The target was an NYN domain-containing protein from Acetobacteraceae.

Target sequence: MHLAYVDCSNLFIEAQKVSAVSHGLARSLADARDRRVTDLHYRLDLNRLMALLQWLEHPVRAMLFGSITASNAALWHHAEGAGFEVTVVERGFAGREKQVDTSLVARLCRDAYRDARPGLDRITLVAGDGDYLPAVQQLVADGFDVTLAYWAHASRELREAASRFQPLDPFVEDLSL

Starting minibinder sequence: SIEEEIRDFEVFLKMVNMATSVSDSQLDLIERAYYSLKDRPDKNEKLKELEIEFKKKLEKFKAQQ

Computed backbone of the complex, before any changes:
């Protein structure tokens, strides 16, 4: 069984930075960050993200976590249409995304320790924030096979703690609408 | 649309091309793609090219088992 957990808080904006470098709008990811350059026309296709998750291992049960904004309601319908189970949390104070990561971790840990079998079932985390490090460290220490799939500029410590790291950067153009 | 189907096959073929070995799950997906293309009526040239490429990959990875 493959369980996949997607934090989409920064997934799309970071994809736009990777696309900006790929198209020569920025010299590097550091340049894109420093100059705040994104490829505004780039749109990540959640159907193609699902296809990548299935390629890692099928069948997959994929869950997607995000927060409600006035501008993103259609995104959740697209995610459901692509086969994701969608969890949407209200934005916290100052529009912070911390409730998304705690909701994801709570669900992941419940599913892993209740239902998954260490060494037999696969877990994929699609996130780059170092705040996931304690959860990933604990899961790996308890024998779970955890793949981190994200852009290559994900937290170094997070990438190193996972059982495997699958960079998405080689697929940035293939994953677009 | 046929253009979107072709692009979906091209995206999948890129995933396959990046692999040096495949699991049983991955081999099953390659096999499904090949037979989906093989059994398709009215293939344009791009779909015929994709069928050939997936056949090559299926044969390559089956020989590694």
């Amino acid at each position: 069984m493959h369980l996949a957990y997607v934090d989409c808080s920064n997934l799309f904006i970071e994809a736009q930075k990777v696309s900006a470098v790929s198209h020569g709008l920025a010299r590097s990811l550091a340049d894109a960050r420093d100059r705040r350059v994104t490829d505004l026309h780039y749109r990540l296709d959640l159907n193609r993200l699902m296809a990548l998750l299935q390629w890692l291992e099928h069948p997959v049960r994929a869950m997607l976590f995000g927060s409600i904004t006035a501008s993103n309601a259609a995104l959740w319908h697209h995610a459901e249409g692509a086969g994701f189970e969608v969890t949407v949390v209200e934005r916290g104070f100052a529009g912070r995304e911390k409730q998304v990561d705690t909701s994801l971790v709570a669900r992941l840990c419940r599913d892993a320790y209740r239902d998954a079998r260490p060494g037999l079932d696969r877990i994929t985390l699609v996130a780059g924030d170092g705040d996931y490090l304690p959860a990933v460290q604990q899961l790996v220490a308890d024998g779970f096979d955890v793949t981190l799939a994200y852009w290559a500029h994900a937290s170094r410590e997070l990438r190193e703690a996972a059982s495997r790291f699958q960079p998405l950067d080689p697929f940035v153009e293939d994953l677009s609408l | 649309s046929i253009e979107e189907e072709i692009r979906d096959f091209e995206v999948f073929l890129k995933m396959v091309n990046m692999a040096t070995s495949v699991s049983d799950s991955q081999l099953d997906l390659i096999e499904r793609a090949y037979y989906s293309l093989k059994d398709r009526p009215d293939k344009n040239e791009k779909l015929k090219e994709l069928e050939i490429e997936f056949k090559k990959k299926l044969e390559k990875f089956k020989a590694q088992q």

All structures and binding changes described here were computed predictions of how each variant meets the target, and none was measured.

The first candidate carried the mutation D28E in the binder's second helix, where Asp28 formed a hydrogen bond with the target's His58. Its predicted engagement with the target remained about steady, so the starting design stayed as the reference, the best design so far and the basis for the next candidate. Glu28 made no lasting target contact, and the backbone of binder Ser25 lost a hydrogen bond to His58. These particular bonds therefore seemed to contribute little.

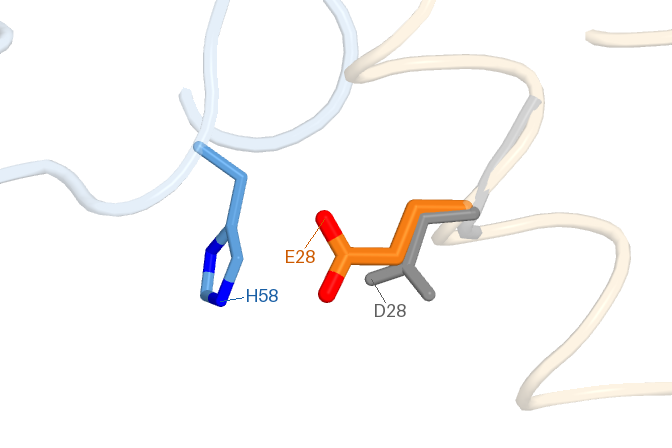
D28E beside target His58, with the old side chain in gray, the new one in orange and the target in blue. In every panel, a dashed line is a polar contact in that particular model; the text counts only contacts that most of the models share.

The next candidate combined K56E and K60Y in the binder's third helix, where neither lysine had a steady contact with the target. It was predicted to be a better binder and became the reference. Glu56 and Tyr60 made no steady target contact either, so the contacts did not explain the gain. Replacing the lysines made the binder more negative and may have affected the helix itself, but the shares of the two mutations could not be separated.

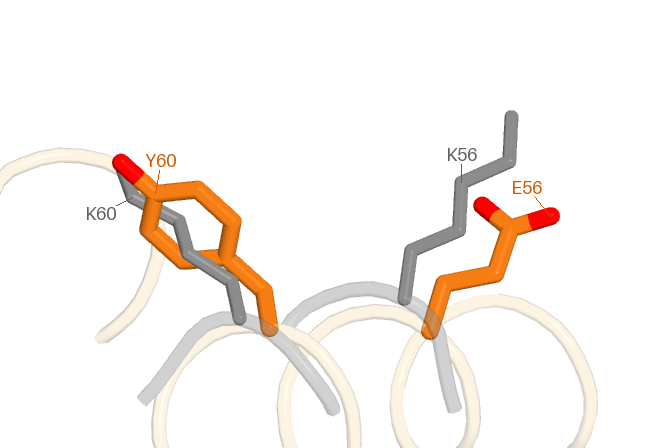
K56E and K60Y, with no target residue near enough to be drawn.

V11L lengthened a hydrophobic side chain in the binder's first helix, where Val11 rested against the target's Arg48 and Asp174. Predicted recognition of the target improved over the reference, and the mutation was kept. Leu11 reached Ala51 and Leu52 on a target helix and Phe171 on a target loop. Its extra carbon probably let it fill this nonpolar patch more fully, and leucine also generally suits a helix better than valine does.

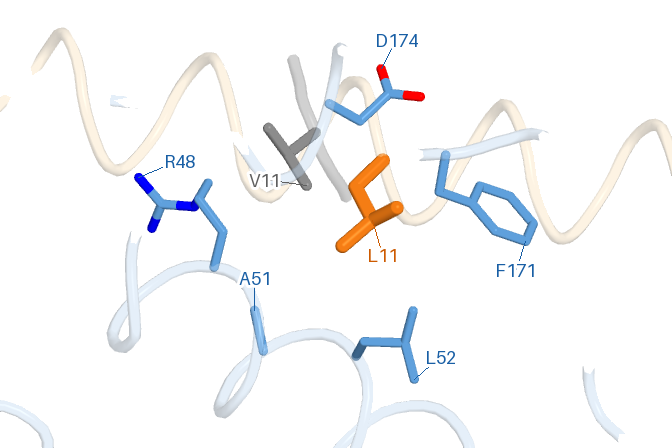
V11L among target Arg48, Ala51, Leu52, Phe171 and Asp174.

One helical turn along, M15R replaced a binder methionine that lay against the target's Leu52, Trp55 and Phe171. Grafting it onto the reference greatly loosened the modelled grip, and it was dropped. Arg15 still touched the same residues, but touching a surface does not mean suiting it. The likely cost was placing a charged group, which is normally surrounded by water, among hydrophobic side chains with no acidic partner.

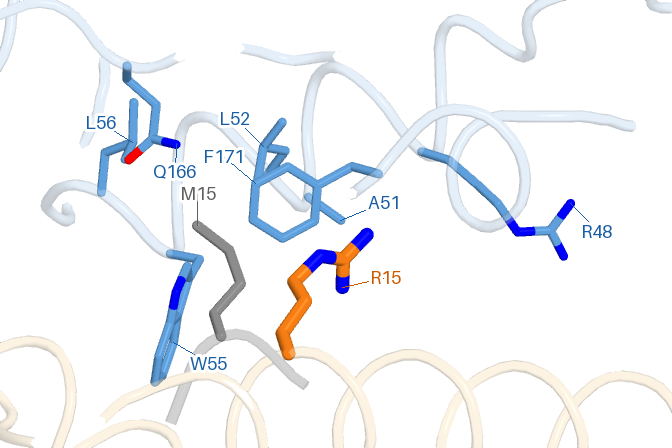
M15R with nearby target residues, including Leu52, Trp55 and Phe171.

E4D and R7E came together near the start of the binder's first helix. Glu4 had a backbone hydrogen bond with target Arg48. Arg7 lay against that same arginine despite their like charges, and hydrogen-bonded to the target backbone at Asp174 and Ser176. The pair was predicted to reduce affinity and was not kept. Glu7 formed a salt bridge with Arg48 but lacked the bonds to the target backbone, while Asp4 only grazed Arg48. The new charge pairing apparently did not repay those losses, although either mutation could have been responsible.

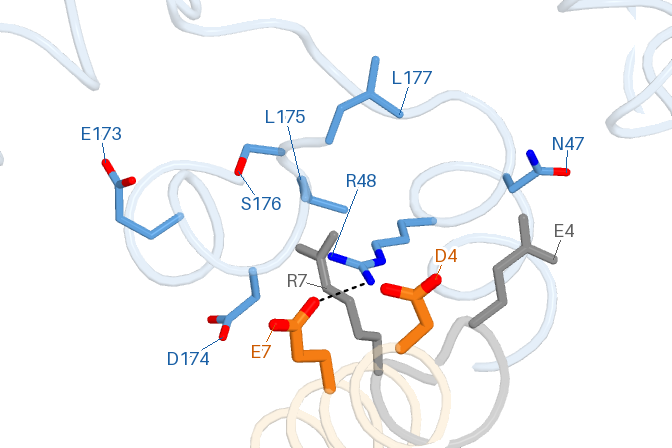
E4D and R7E near target Asn47, Arg48 and the stretch from Glu173 to Leu177.

K14Q changed a first-helix lysine of the binder that hydrogen-bonded to the backbone of target Pro170, leaned on Phe171 and formed a salt bridge with Asp174. The predicted outcome was a large loss of affinity, and the reference stood. Gln14 preserved the contacts with Pro170 and Phe171, but a neutral amide cannot make a salt bridge. That pointed to the charge pairing with Asp174 as the lysine's key contribution.

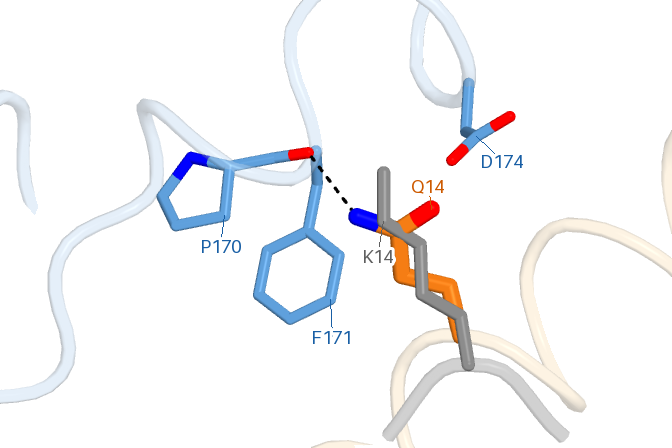
K14Q beside target Pro170, Phe171 and Asp174.

K14Y put an aromatic ring in place of the same lysine, facing the target's Pro170, Phe171 and Asp174. This variant's predicted engagement faded sharply, and Lys14 was retained. No reliable bound arrangement emerged, so the tyrosine's contacts could not be read. Like glutamine, tyrosine lacks the positive charge that probably mattered here, and its bulk may have added to the difficulty.

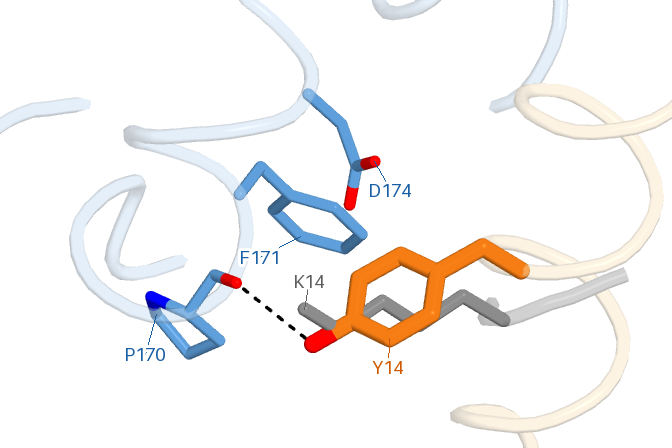
K14Y with target Pro170, Phe171 and Asp174.

R7N changed only the binder's Arg7, which lay along target Arg48 and bonded to the backbone of Asp174 and Ser176. The candidate was predicted to be a worse binder and was set aside. Asn7 scarcely reached Arg48 and made no bonds to the target backbone. Both glutamate and asparagine had now removed the like-charge pairing without a net benefit, which suggested that arginine's reach and hydrogen bonding outweighed any repulsion.

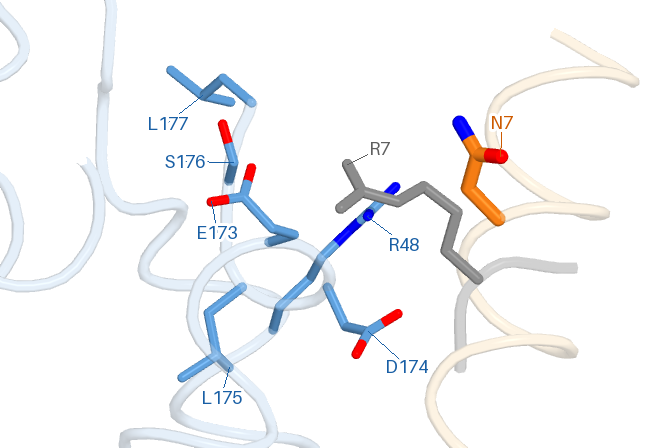
R7N near target Arg48 and residues Glu173 to Leu177.

In the binder's second helix, Q26R replaced a glutamine that rested on target Trp55 and hydrogen-bonded to its backbone. Modelled recognition was poorer than in the reference, so Gln26 stayed. Arg26 made the same kinds of contact with Trp55, leaving no clear local explanation. A positive charge may simply have been less welcome than a neutral amide at this spot.

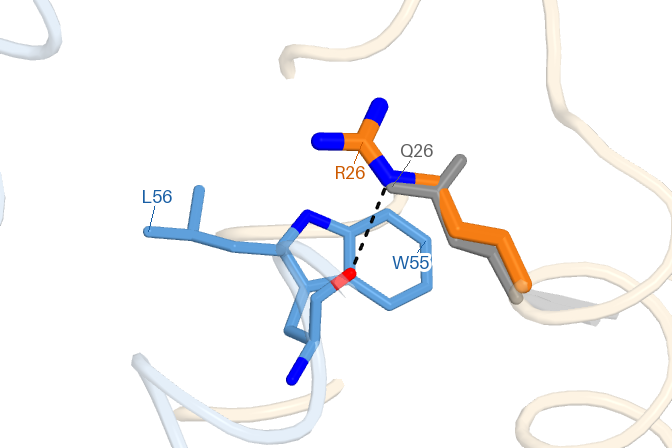
Q26R beside target Trp55 and Leu56.

A19Q fell in the binder loop between the first two helices, where Ala19 had no lasting contact with the target. Adding it to the reference improved the predicted grip, and it was carried forward. Gln19 reached target Trp55, while binder Ser25 regained backbone-mediated hydrogen bonds with target His58. The longer side chain probably helped by covering more of the tryptophan. Binder Leu11 also shifted its contacts, away from target Ala51 and toward Arg48.

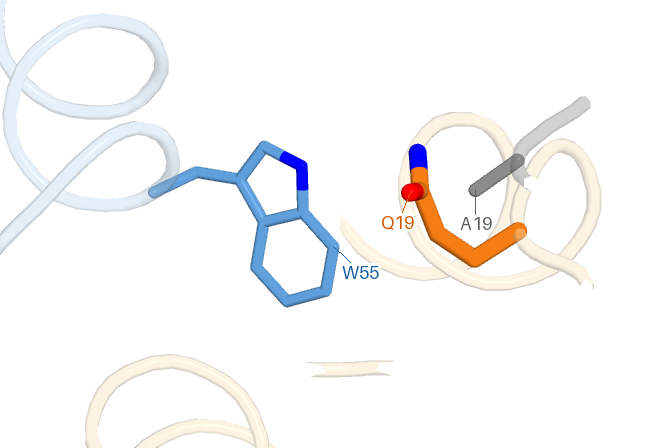
A19Q next to target Trp55.

L11P and K14R were then combined in the binder's first helix. In the current reference Leu11 touched the target's Arg48 and Asp174, and Lys14 held its contacts with Pro170, Phe171 and Asp174. The pair was computed to be strongly affinity-reducing and was discarded. The complex was too uncertain to assign contacts to either new residue. Proline was the natural suspect, since it lacks the backbone amide hydrogen that a helix relies on. Arginine kept the charge at position 14, but this candidate could not show whether it was tolerated.

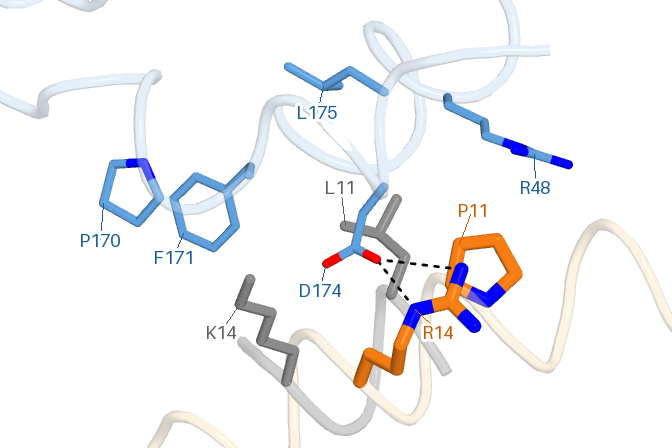
L11P and K14R among target Arg48, Pro170, Phe171, Asp174 and Leu175.

L11K exchanged the same binder leucine, lying against target Arg48 and Asp174, for lysine. The prediction was a large loss of affinity, and Leu11 remained. Again the binder could not be placed with confidence. Although Asp174 offered a possible partner, lysine would also have brought its charge close to Arg48 and the neighboring nonpolar patch. Taken with valine, leucine and proline, it suggested that position 11 needed a hydrophobic residue comfortable in a helix.

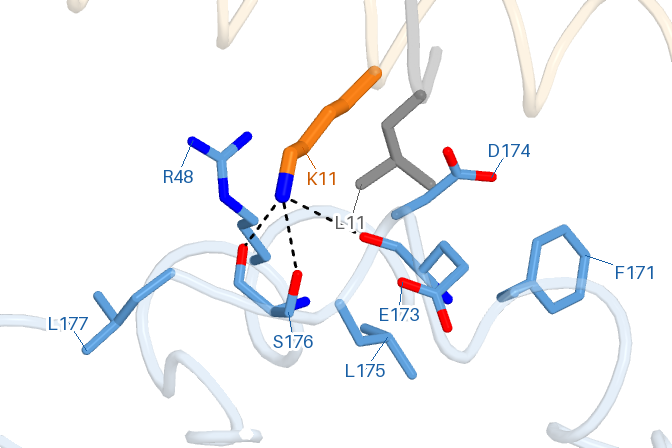
L11K with surrounding target residues, including Arg48, Phe171 and Asp174.

E4S shortened the binder's Glu4, in the first helix, whose hydrogen bond to target Arg48 came from its backbone. Predicted engagement intensified, and this candidate became the reference. Ser4 kept the backbone bond and added one from its side chain to Arg48, though binder Ser25 lost a bond to target His58. A short hydroxyl was probably better placed to meet the arginine than the long glutamate, which had formed no salt bridge despite its charge.

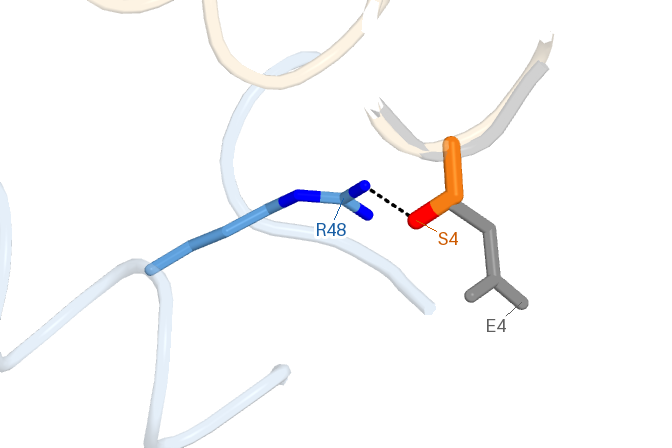
E4S beside target Arg48.

The following candidate paired V16A with N44P. The binder's Val16, in the first helix, touched target Trp55, whereas its Asn44 sat in a loop with no steady target contact. The change was predicted to be about neutral for binding, and the reference was left as it was. Ala16 still touched Trp55, and Pro44 stayed out of the interface. Valine's extra bulk thus looked dispensable, unless the two mutations had offset each other.

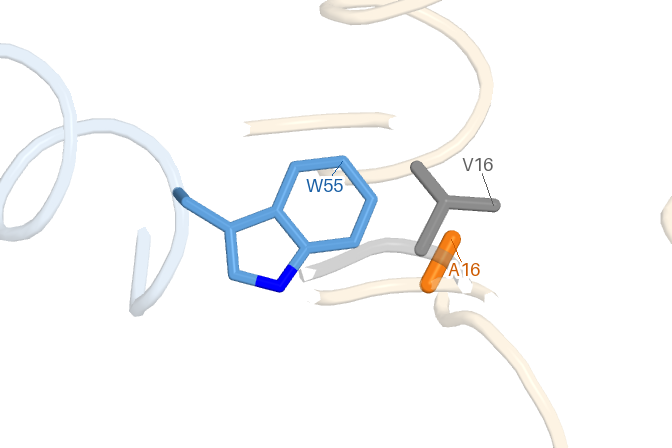
V16A next to target Trp55.

L29F enlarged a leucine in the binder's second helix that sat against the target's Trp55 and His58. Predicted recognition was far poorer than in the reference, and the mutation was rejected. Phe29 touched the same residues, so the contacts alone did not account for the drop. One possibility was that a rigid, flat ring fitted badly in a space suited to leucine.

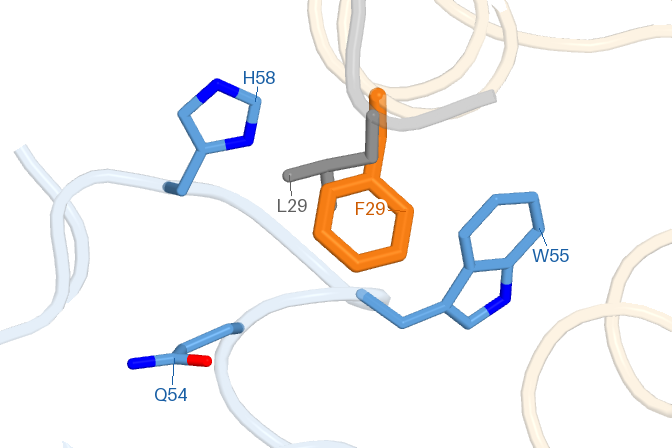
L29F among target Gln54, Trp55 and His58.

D8T was tried together with V16A, both in the binder's first helix. Asp8 formed a salt bridge with target Arg48, and Val16 rested on target Trp55. Grafting the pair onto the reference tightened the modelled grip, and both were kept. Thr8 hydrogen-bonded to Arg48, and Ala16 stayed against Trp55. Binder Leu11 regained the target's Ala51 and Leu52, and binder Gln19 added a hydrogen bond to Trp55, so the helix may have settled more snugly. The earlier neutral result with V16A hinted at a role for Thr8, but neither mutation was tested alone.

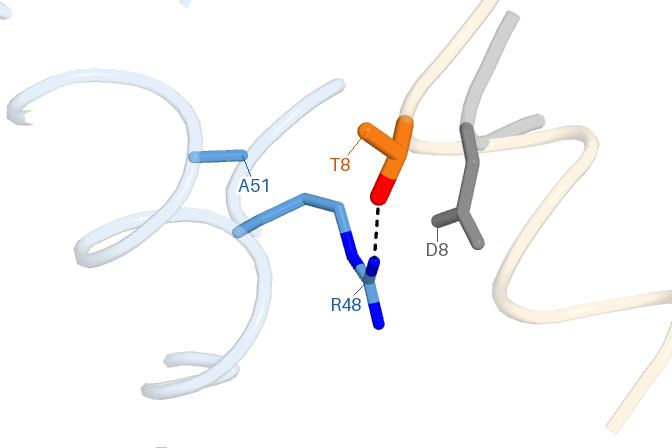
D8T beside target Arg48 and Ala51.

That candidate was the best overall and was predicted to bind far better than the starting design, with a confidently modelled interface. It carried E4S, D8T, V11L, V16A, A19Q, K56E and K60Y.

Final sequence: SIESEIRTFELFLKMANMQTSVSDSQLDLIERAYYSLKDRPDKNEKLKELEIEFKEKLEYFKAQQ

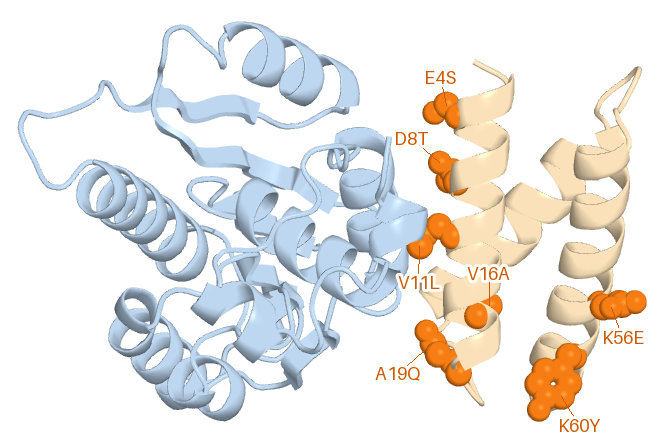
The whole final complex, with the target in pale blue, the binder in pale orange and the side chains that differ from the start as orange spheres.

Against this target, the predictions favored a hydrophobic center, with binder Leu11 and Met15 covering the patch formed by the target's Ala51, Leu52, Trp55 and Phe171. They also favored surrounding Trp55 closely, with glutamines at binder positions 19 and 26 and leucine at 29, while alanine sufficed at 16. The binder's Phe12, Met18, Val22 and Ile30 added nonpolar contacts but were never varied.

Around that center, the preferred binder had a lysine at 14 to pair with target Asp174 and an arginine at 7, which in the final model reached the target's Asp45 and the backbone of Ser176. Small hydroxyl side chains at binder positions 4 and 8 met target Arg48, with the clearer evidence at 4. The predictions argued against positive charge at binder positions 11, 15 and 26, losing the charge at 14, shortening the side chain at 7, phenylalanine at 29 and, probably, proline within the first helix.